The target was a bacterial DUF3343 domain-containing protein: MSGSPYAVVLVPSTSHAIRGERALNMAGITSKLIPVPRTISSECGVCLRIAHHDREAVKKALNEARVPIHRIVDV

The starting binder was a nanobody: QVQLVESGGGLVQAGGSLRLSCAASGFTDPPLLMYWYRQAPGKEREWVAAIVTINGYAEYADSVKGRFTISRDNAKNTVYLQMNSLKPEDTAVYYCYVNRGRKYWGQGTQVTVSA

The site combined a target helix (Thr14, Ser15, Ile18, Glu21, Arg22, Asn25), a loop (Thr30, Ser31) and strand residues (Lys32 to Pro35, Val46, Arg49). Numbering is sequential along each chain and follows no antibody scheme. All structures were predicted, and every statement about binding was computed from their interfaces rather than measured.

## Mutant 1: Tyr57

Asparagine in place of Tyr57, in CDR2, was predicted to diminish binding. The tyrosine had rested against target Thr14, Ser15 and Ile18, a stretch that a small amide probably could not cover. The mutant could not be placed reliably, and the starting design remained the current lead.

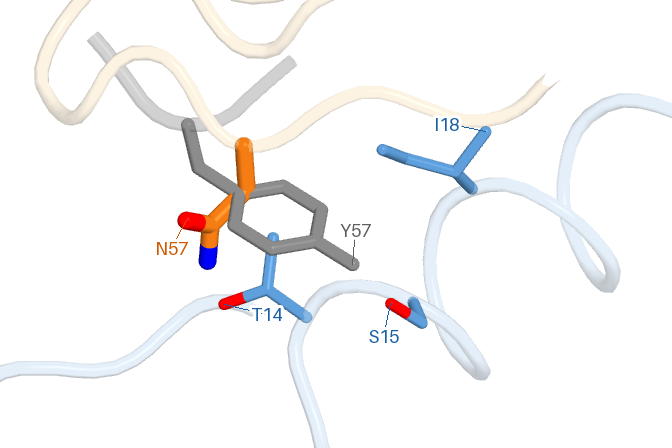
Asparagine (orange) in place of Tyr57 (gray), with target Thr14, Ser15 and Ile18 in blue. In every panel, a dashed line is a polar contact in that particular model; a bond that most other predictions lack is treated as absent in the text.

## Mutant 2: Asp29

Glutamate in place of Asp29, in CDR1, was predicted to boost binding and was kept. Neither residue made a steady target contact at this stage, so the contacts did not explain the gain.

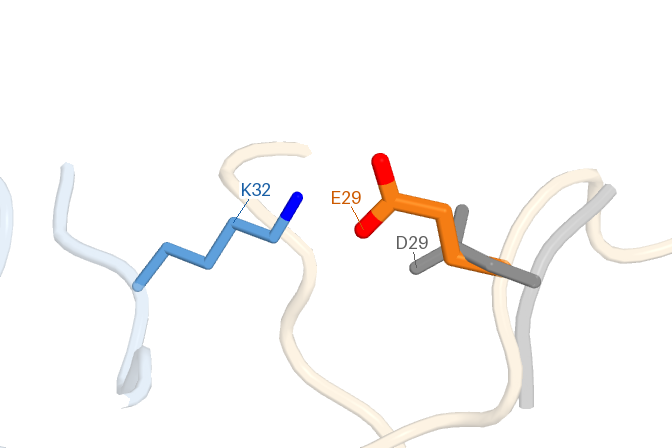
Glutamate in place of Asp29, with target Lys32.

## Mutant 3: Gly101

With aspartate in place of Gly101, in CDR3, predicted binding diminished sharply. The glycine had only grazed target Thr30, Ser31 and Lys32. The discarded mutant had no dependable pose, perhaps because a charged side chain did not fit there or the loop needed glycine's flexibility.

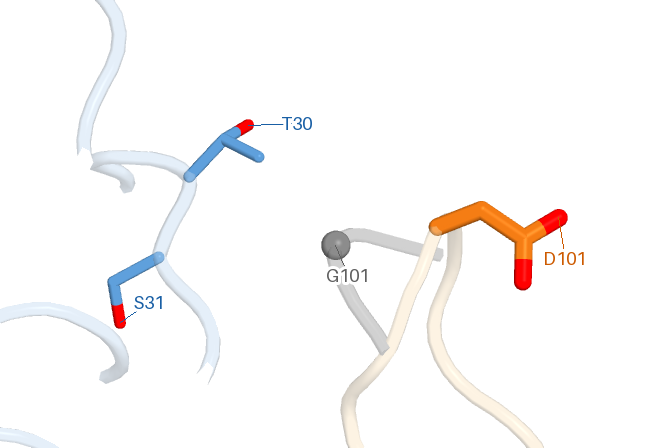
Aspartate in place of Gly101, overlaid on the earlier pose, with target Thr30 and Ser31.

## Mutant 4: Glu59

Aspartate in place of Glu59, in CDR2, was predicted to diminish binding greatly. Glutamate had touched target Ser15 and hydrogen-bonded to it. Aspartate carries the same charge on a shorter arm and may have fallen short, although its placement was uncertain. Glu59 stayed.

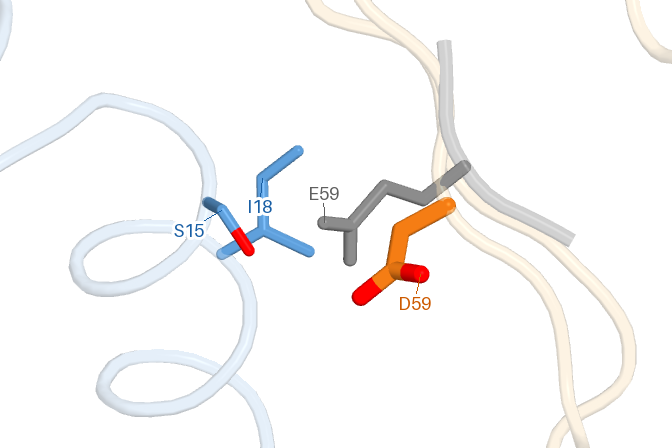
Aspartate in place of Glu59, with target Ser15 and Ile18.

## Mutant 5: Leu32

Serine in place of Leu32, in CDR1, diminished predicted binding and was dropped. Leucine had lain along the target strand at Leu33, Ile34 and Pro35. No trustworthy pose emerged, but a small polar residue would probably leave this nonpolar patch uncovered.

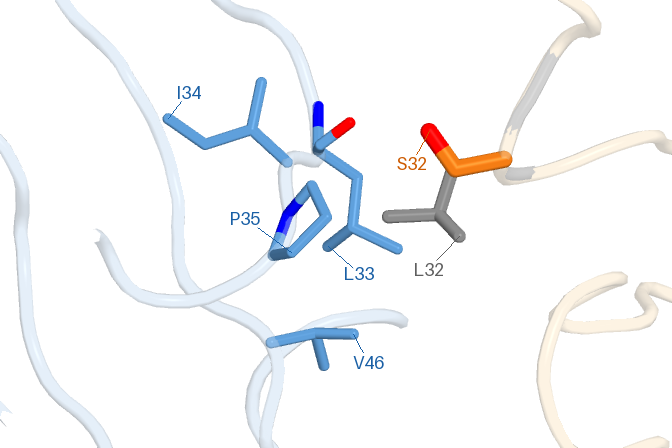
Serine in place of Leu32, overlaid on the earlier pose, with target Leu33, Ile34, Pro35 and Val46.

## Mutant 6: Glu59

A large predicted loss of binding followed from leucine in place of Glu59. Leucine cannot supply the hydrogen bond to target Ser15, and the mutant, which had no clear pose, was set aside. Together with the aspartate result, this suggested that both reach and a polar tip mattered.

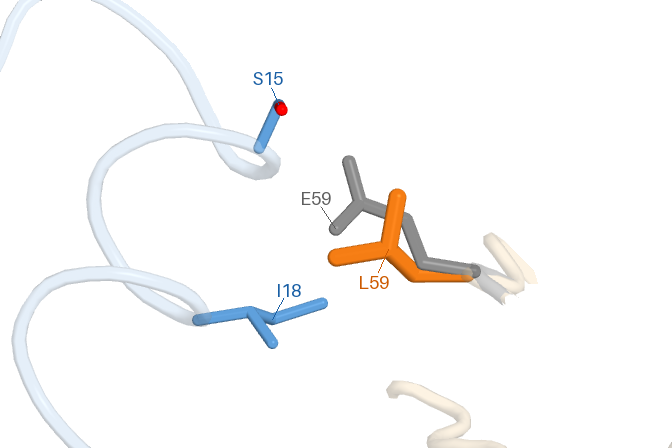
Leucine in place of Glu59, overlaid on the earlier pose, with target Ser15 and Ile18.

## Mutant 7: Met34

Valine in place of Met34, in CDR1, boosted predicted binding and joined Glu29 in the current lead. Neither side chain touched the target consistently. This position usually faces a nanobody's core, so an indirect effect on the loop was possible, but the contacts offered no explanation.

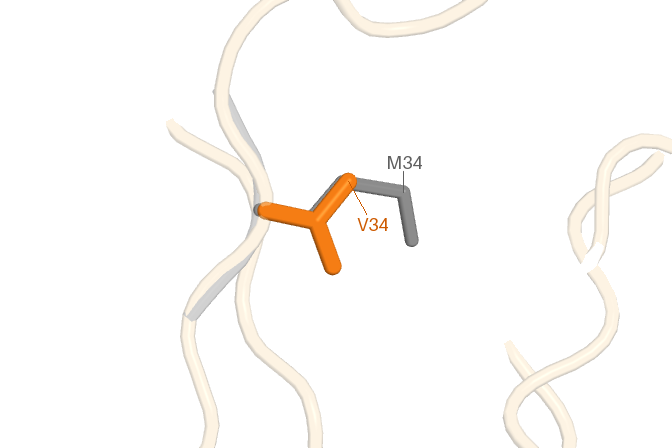
Valine in place of Met34, with no target residue near enough to draw.

## Mutant 8: Val52

Leucine in place of Val52, in CDR2, was predicted to diminish binding severely. Valine had nestled against target Thr14 and Ile18, whereas the mutant found no convincing pose. Both residues are hydrophobic, so extra bulk or different branching was the likelier cause. Valine was retained.

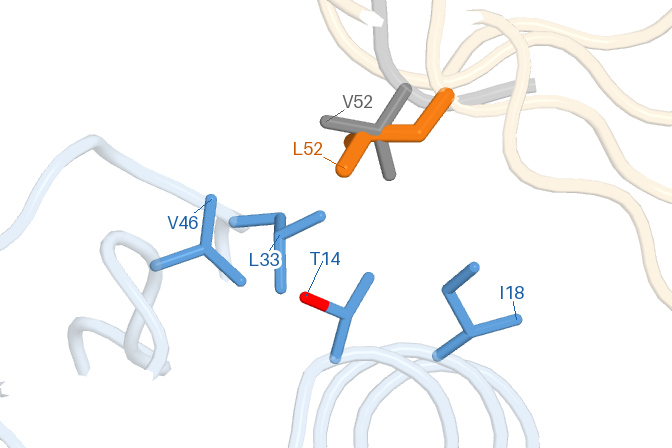
Leucine in place of Val52, with target Thr14, Ile18, Leu33 and Val46.

## Mutant 9: Asn99

Glutamine in place of Asn99, in CDR3, greatly diminished modelled binding and was rejected. Asparagine had bridged the target's helix and loop, hydrogen-bonding to Glu21 and the backbone of Ser31. A longer side chain plausibly put the amide out of register, though no reliable pose showed this.

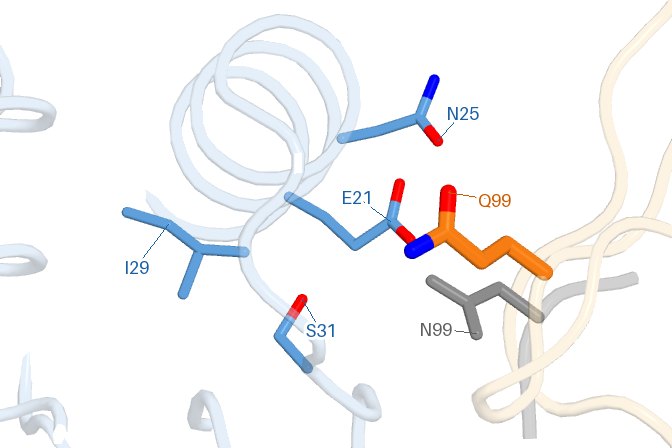
Glutamine in place of Asn99, with target Glu21, Asn25, Ile29 and Ser31.

## Mutant 10: Leu32

With phenylalanine in place of Leu32, binding was predicted to fall steeply. Leucine's fit against target Leu33, Ile34 and Pro35 gave way to an uncertain pose, and the current lead stood. Hydrophobicity alone seemed insufficient, as the rigid ring may have been too bulky.

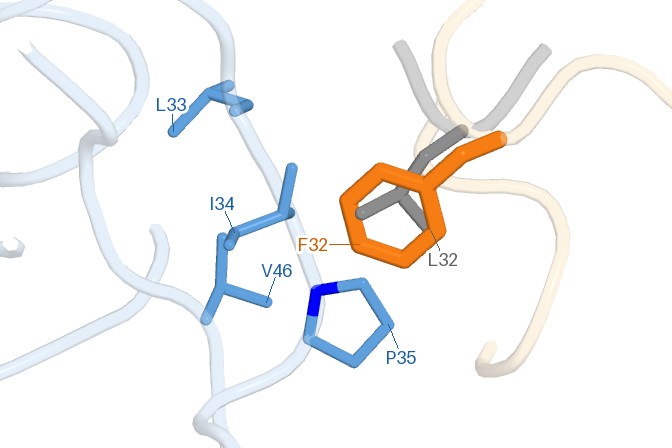
Phenylalanine in place of Leu32, with target Leu33, Ile34, Pro35 and Val46.

## Mutant 11: Leu32

Lysine in place of Leu32 was predicted to diminish binding greatly. The mutant could not be positioned with confidence, but lysine would have brought a charge to the nonpolar strand patch that leucine covered. Leucine stayed, having outperformed smaller, aromatic and charged replacements.

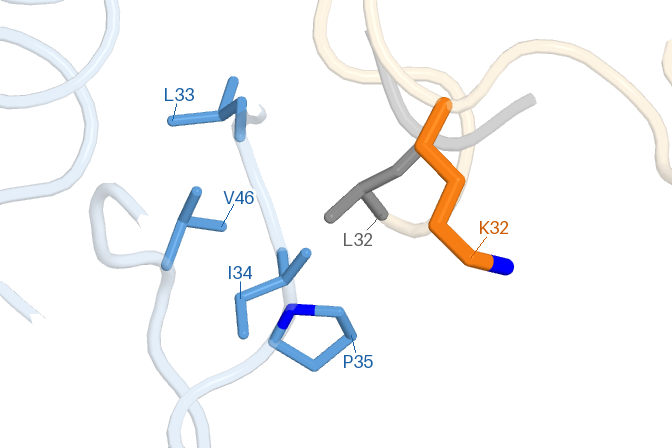
Lysine in place of Leu32, with target Leu33, Ile34, Pro35 and Val46.

## Mutant 12: Arg100

Glutamine in place of Arg100, in CDR3, was predicted to boost binding strongly and was carried forward. Arginine had leaned on target Lys32, bringing positive charges close together. Neutral glutamine kept the contact, probably while relieving the repulsion. Binder Glu59 also gained contact with target Ile18.

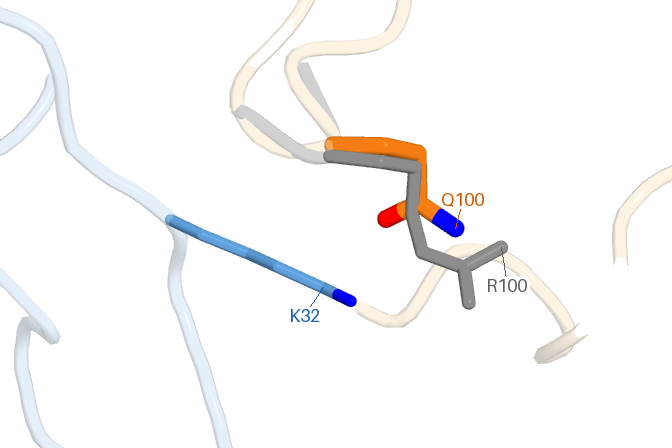
Glutamine in place of Arg100, with target Lys32.

## Mutant 13: Tyr35

Histidine in place of Tyr35, in CDR1, boosted predicted binding and entered the current lead. Like tyrosine, it hydrogen-bonded to target Glu21 and lay against Arg22, but it no longer pressed on Glu21. The smaller ring may have made the bond with less crowding.

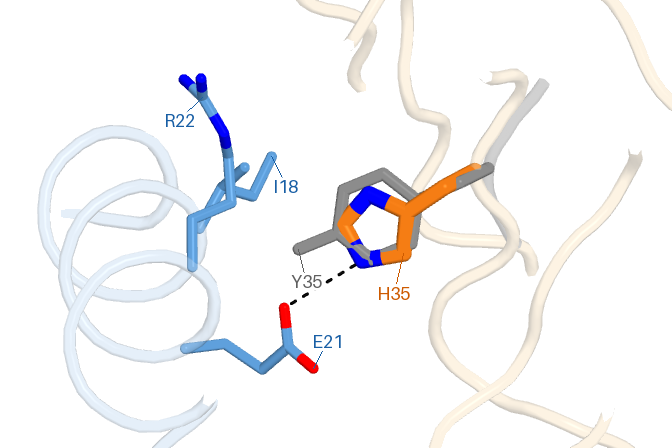
Histidine in place of Tyr35, with target Ile18, Glu21 and Arg22.

## Mutant 14: His35

With asparagine in place of His35, computed binding diminished. Asparagine merely brushed target Glu21, losing both the hydrogen bond and the contact with Arg22. It was apparently too small to serve these partners, so histidine stayed.

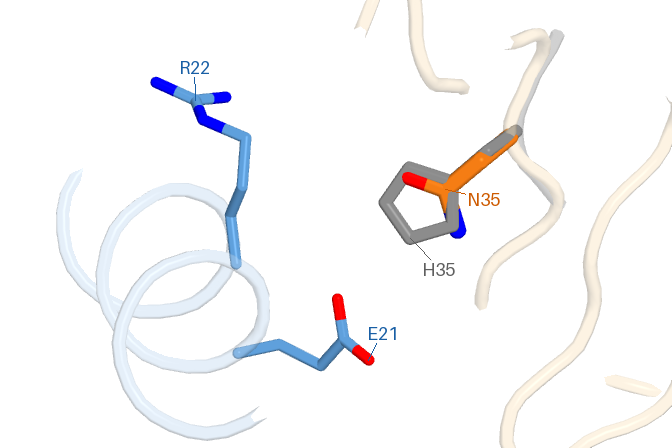
Asparagine in place of His35, with target Glu21 and Arg22.

## Mutant 15: Binder Leu33

Serine in place of the binder's Leu33, in CDR1, was predicted to diminish binding and was not kept. Leucine had packed against target Ile18, Glu21 and Leu33, while serine offered only a hydrogen bond to Glu21. Binder His35 also lost contact with target Arg22, and binder Asn99 lost its bond to Glu21. The new bond seemed a poor trade.

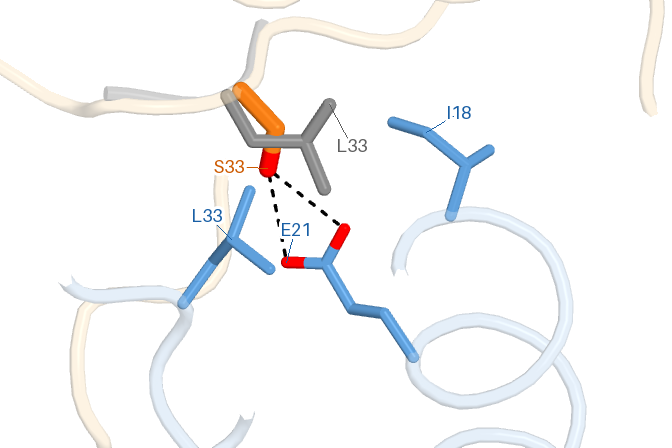
Serine in place of binder Leu33, with target Ile18, Glu21 and Leu33.

## Mutant 16: Binder Leu33

Valine in place of the binder's Leu33 diminished predicted binding sharply and was discarded. Of leucine's partners, valine reached only target Leu33. Binder Leu32 gained contact with target Val46, but binder His35 parted from target Arg22, and binder Val52 from target Thr14 and Ile18. The shorter, branched residue may have shifted the nanobody away from the helix.

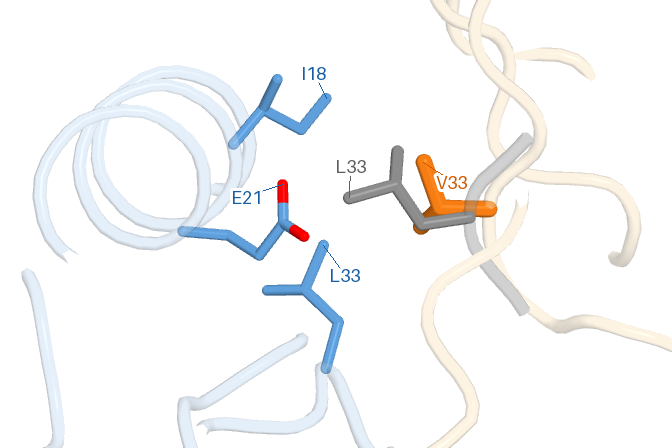
Valine in place of binder Leu33, with target Ile18, Glu21 and Leu33.

## The final design

The best design carried Glu29, Val34, His35 and Gln100: QVQLVESGGGLVQAGGSLRLSCAASGFTEPPLLVHWYRQAPGKEREWVAAIVTINGYAEYADSVKGRFTISRDNAKNTVYLQMNSLKPEDTAVYYCYVNQGRKYWGQGTQVTVSA

It was predicted to bind far better than the starting nanobody, and its interface was modelled with confidence. In this model, binder Glu29 formed a salt bridge with target Lys32, a contact that had not been steady when the mutation was introduced.

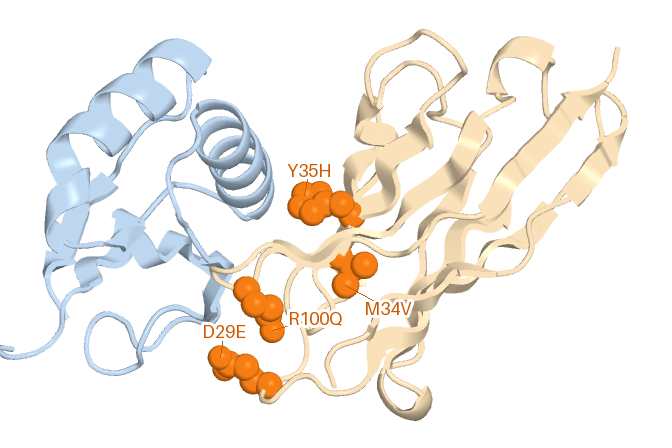
The final complex, with the target pale blue, the binder pale orange and the mutated side chains as orange spheres.

## What the target wants

The predictions favored closely fitted hydrophobic residues on the binder: Leu32 on target Ile34 and Pro35, Leu33 between helix and strand, and compact Val52 and aromatic Tyr57 around target Thr14 and Ile18.

They also favored polar side chains of suitable reach, with binder His35 and Asn99 bonding to target Glu21, Asn99 to the target's Ser31 backbone, and binder Glu59 to target Ser15. Near target Lys32, the preferred binder residues were neutral Gln100 and acidic Glu29. Binder Trp47 against target Arg22, and binder Tyr97 and Lys103 bonding to target Asn25, completed the interface but were never varied.

The changes to avoid in the binder, by these predictions, were a positive charge at position 100, aspartate at 101, resizing the fitted hydrophobic residues or making them polar, and trimming position 35 to asparagine. Even a one-carbon change in length at Glu59 or Asn99 carried a large predicted cost.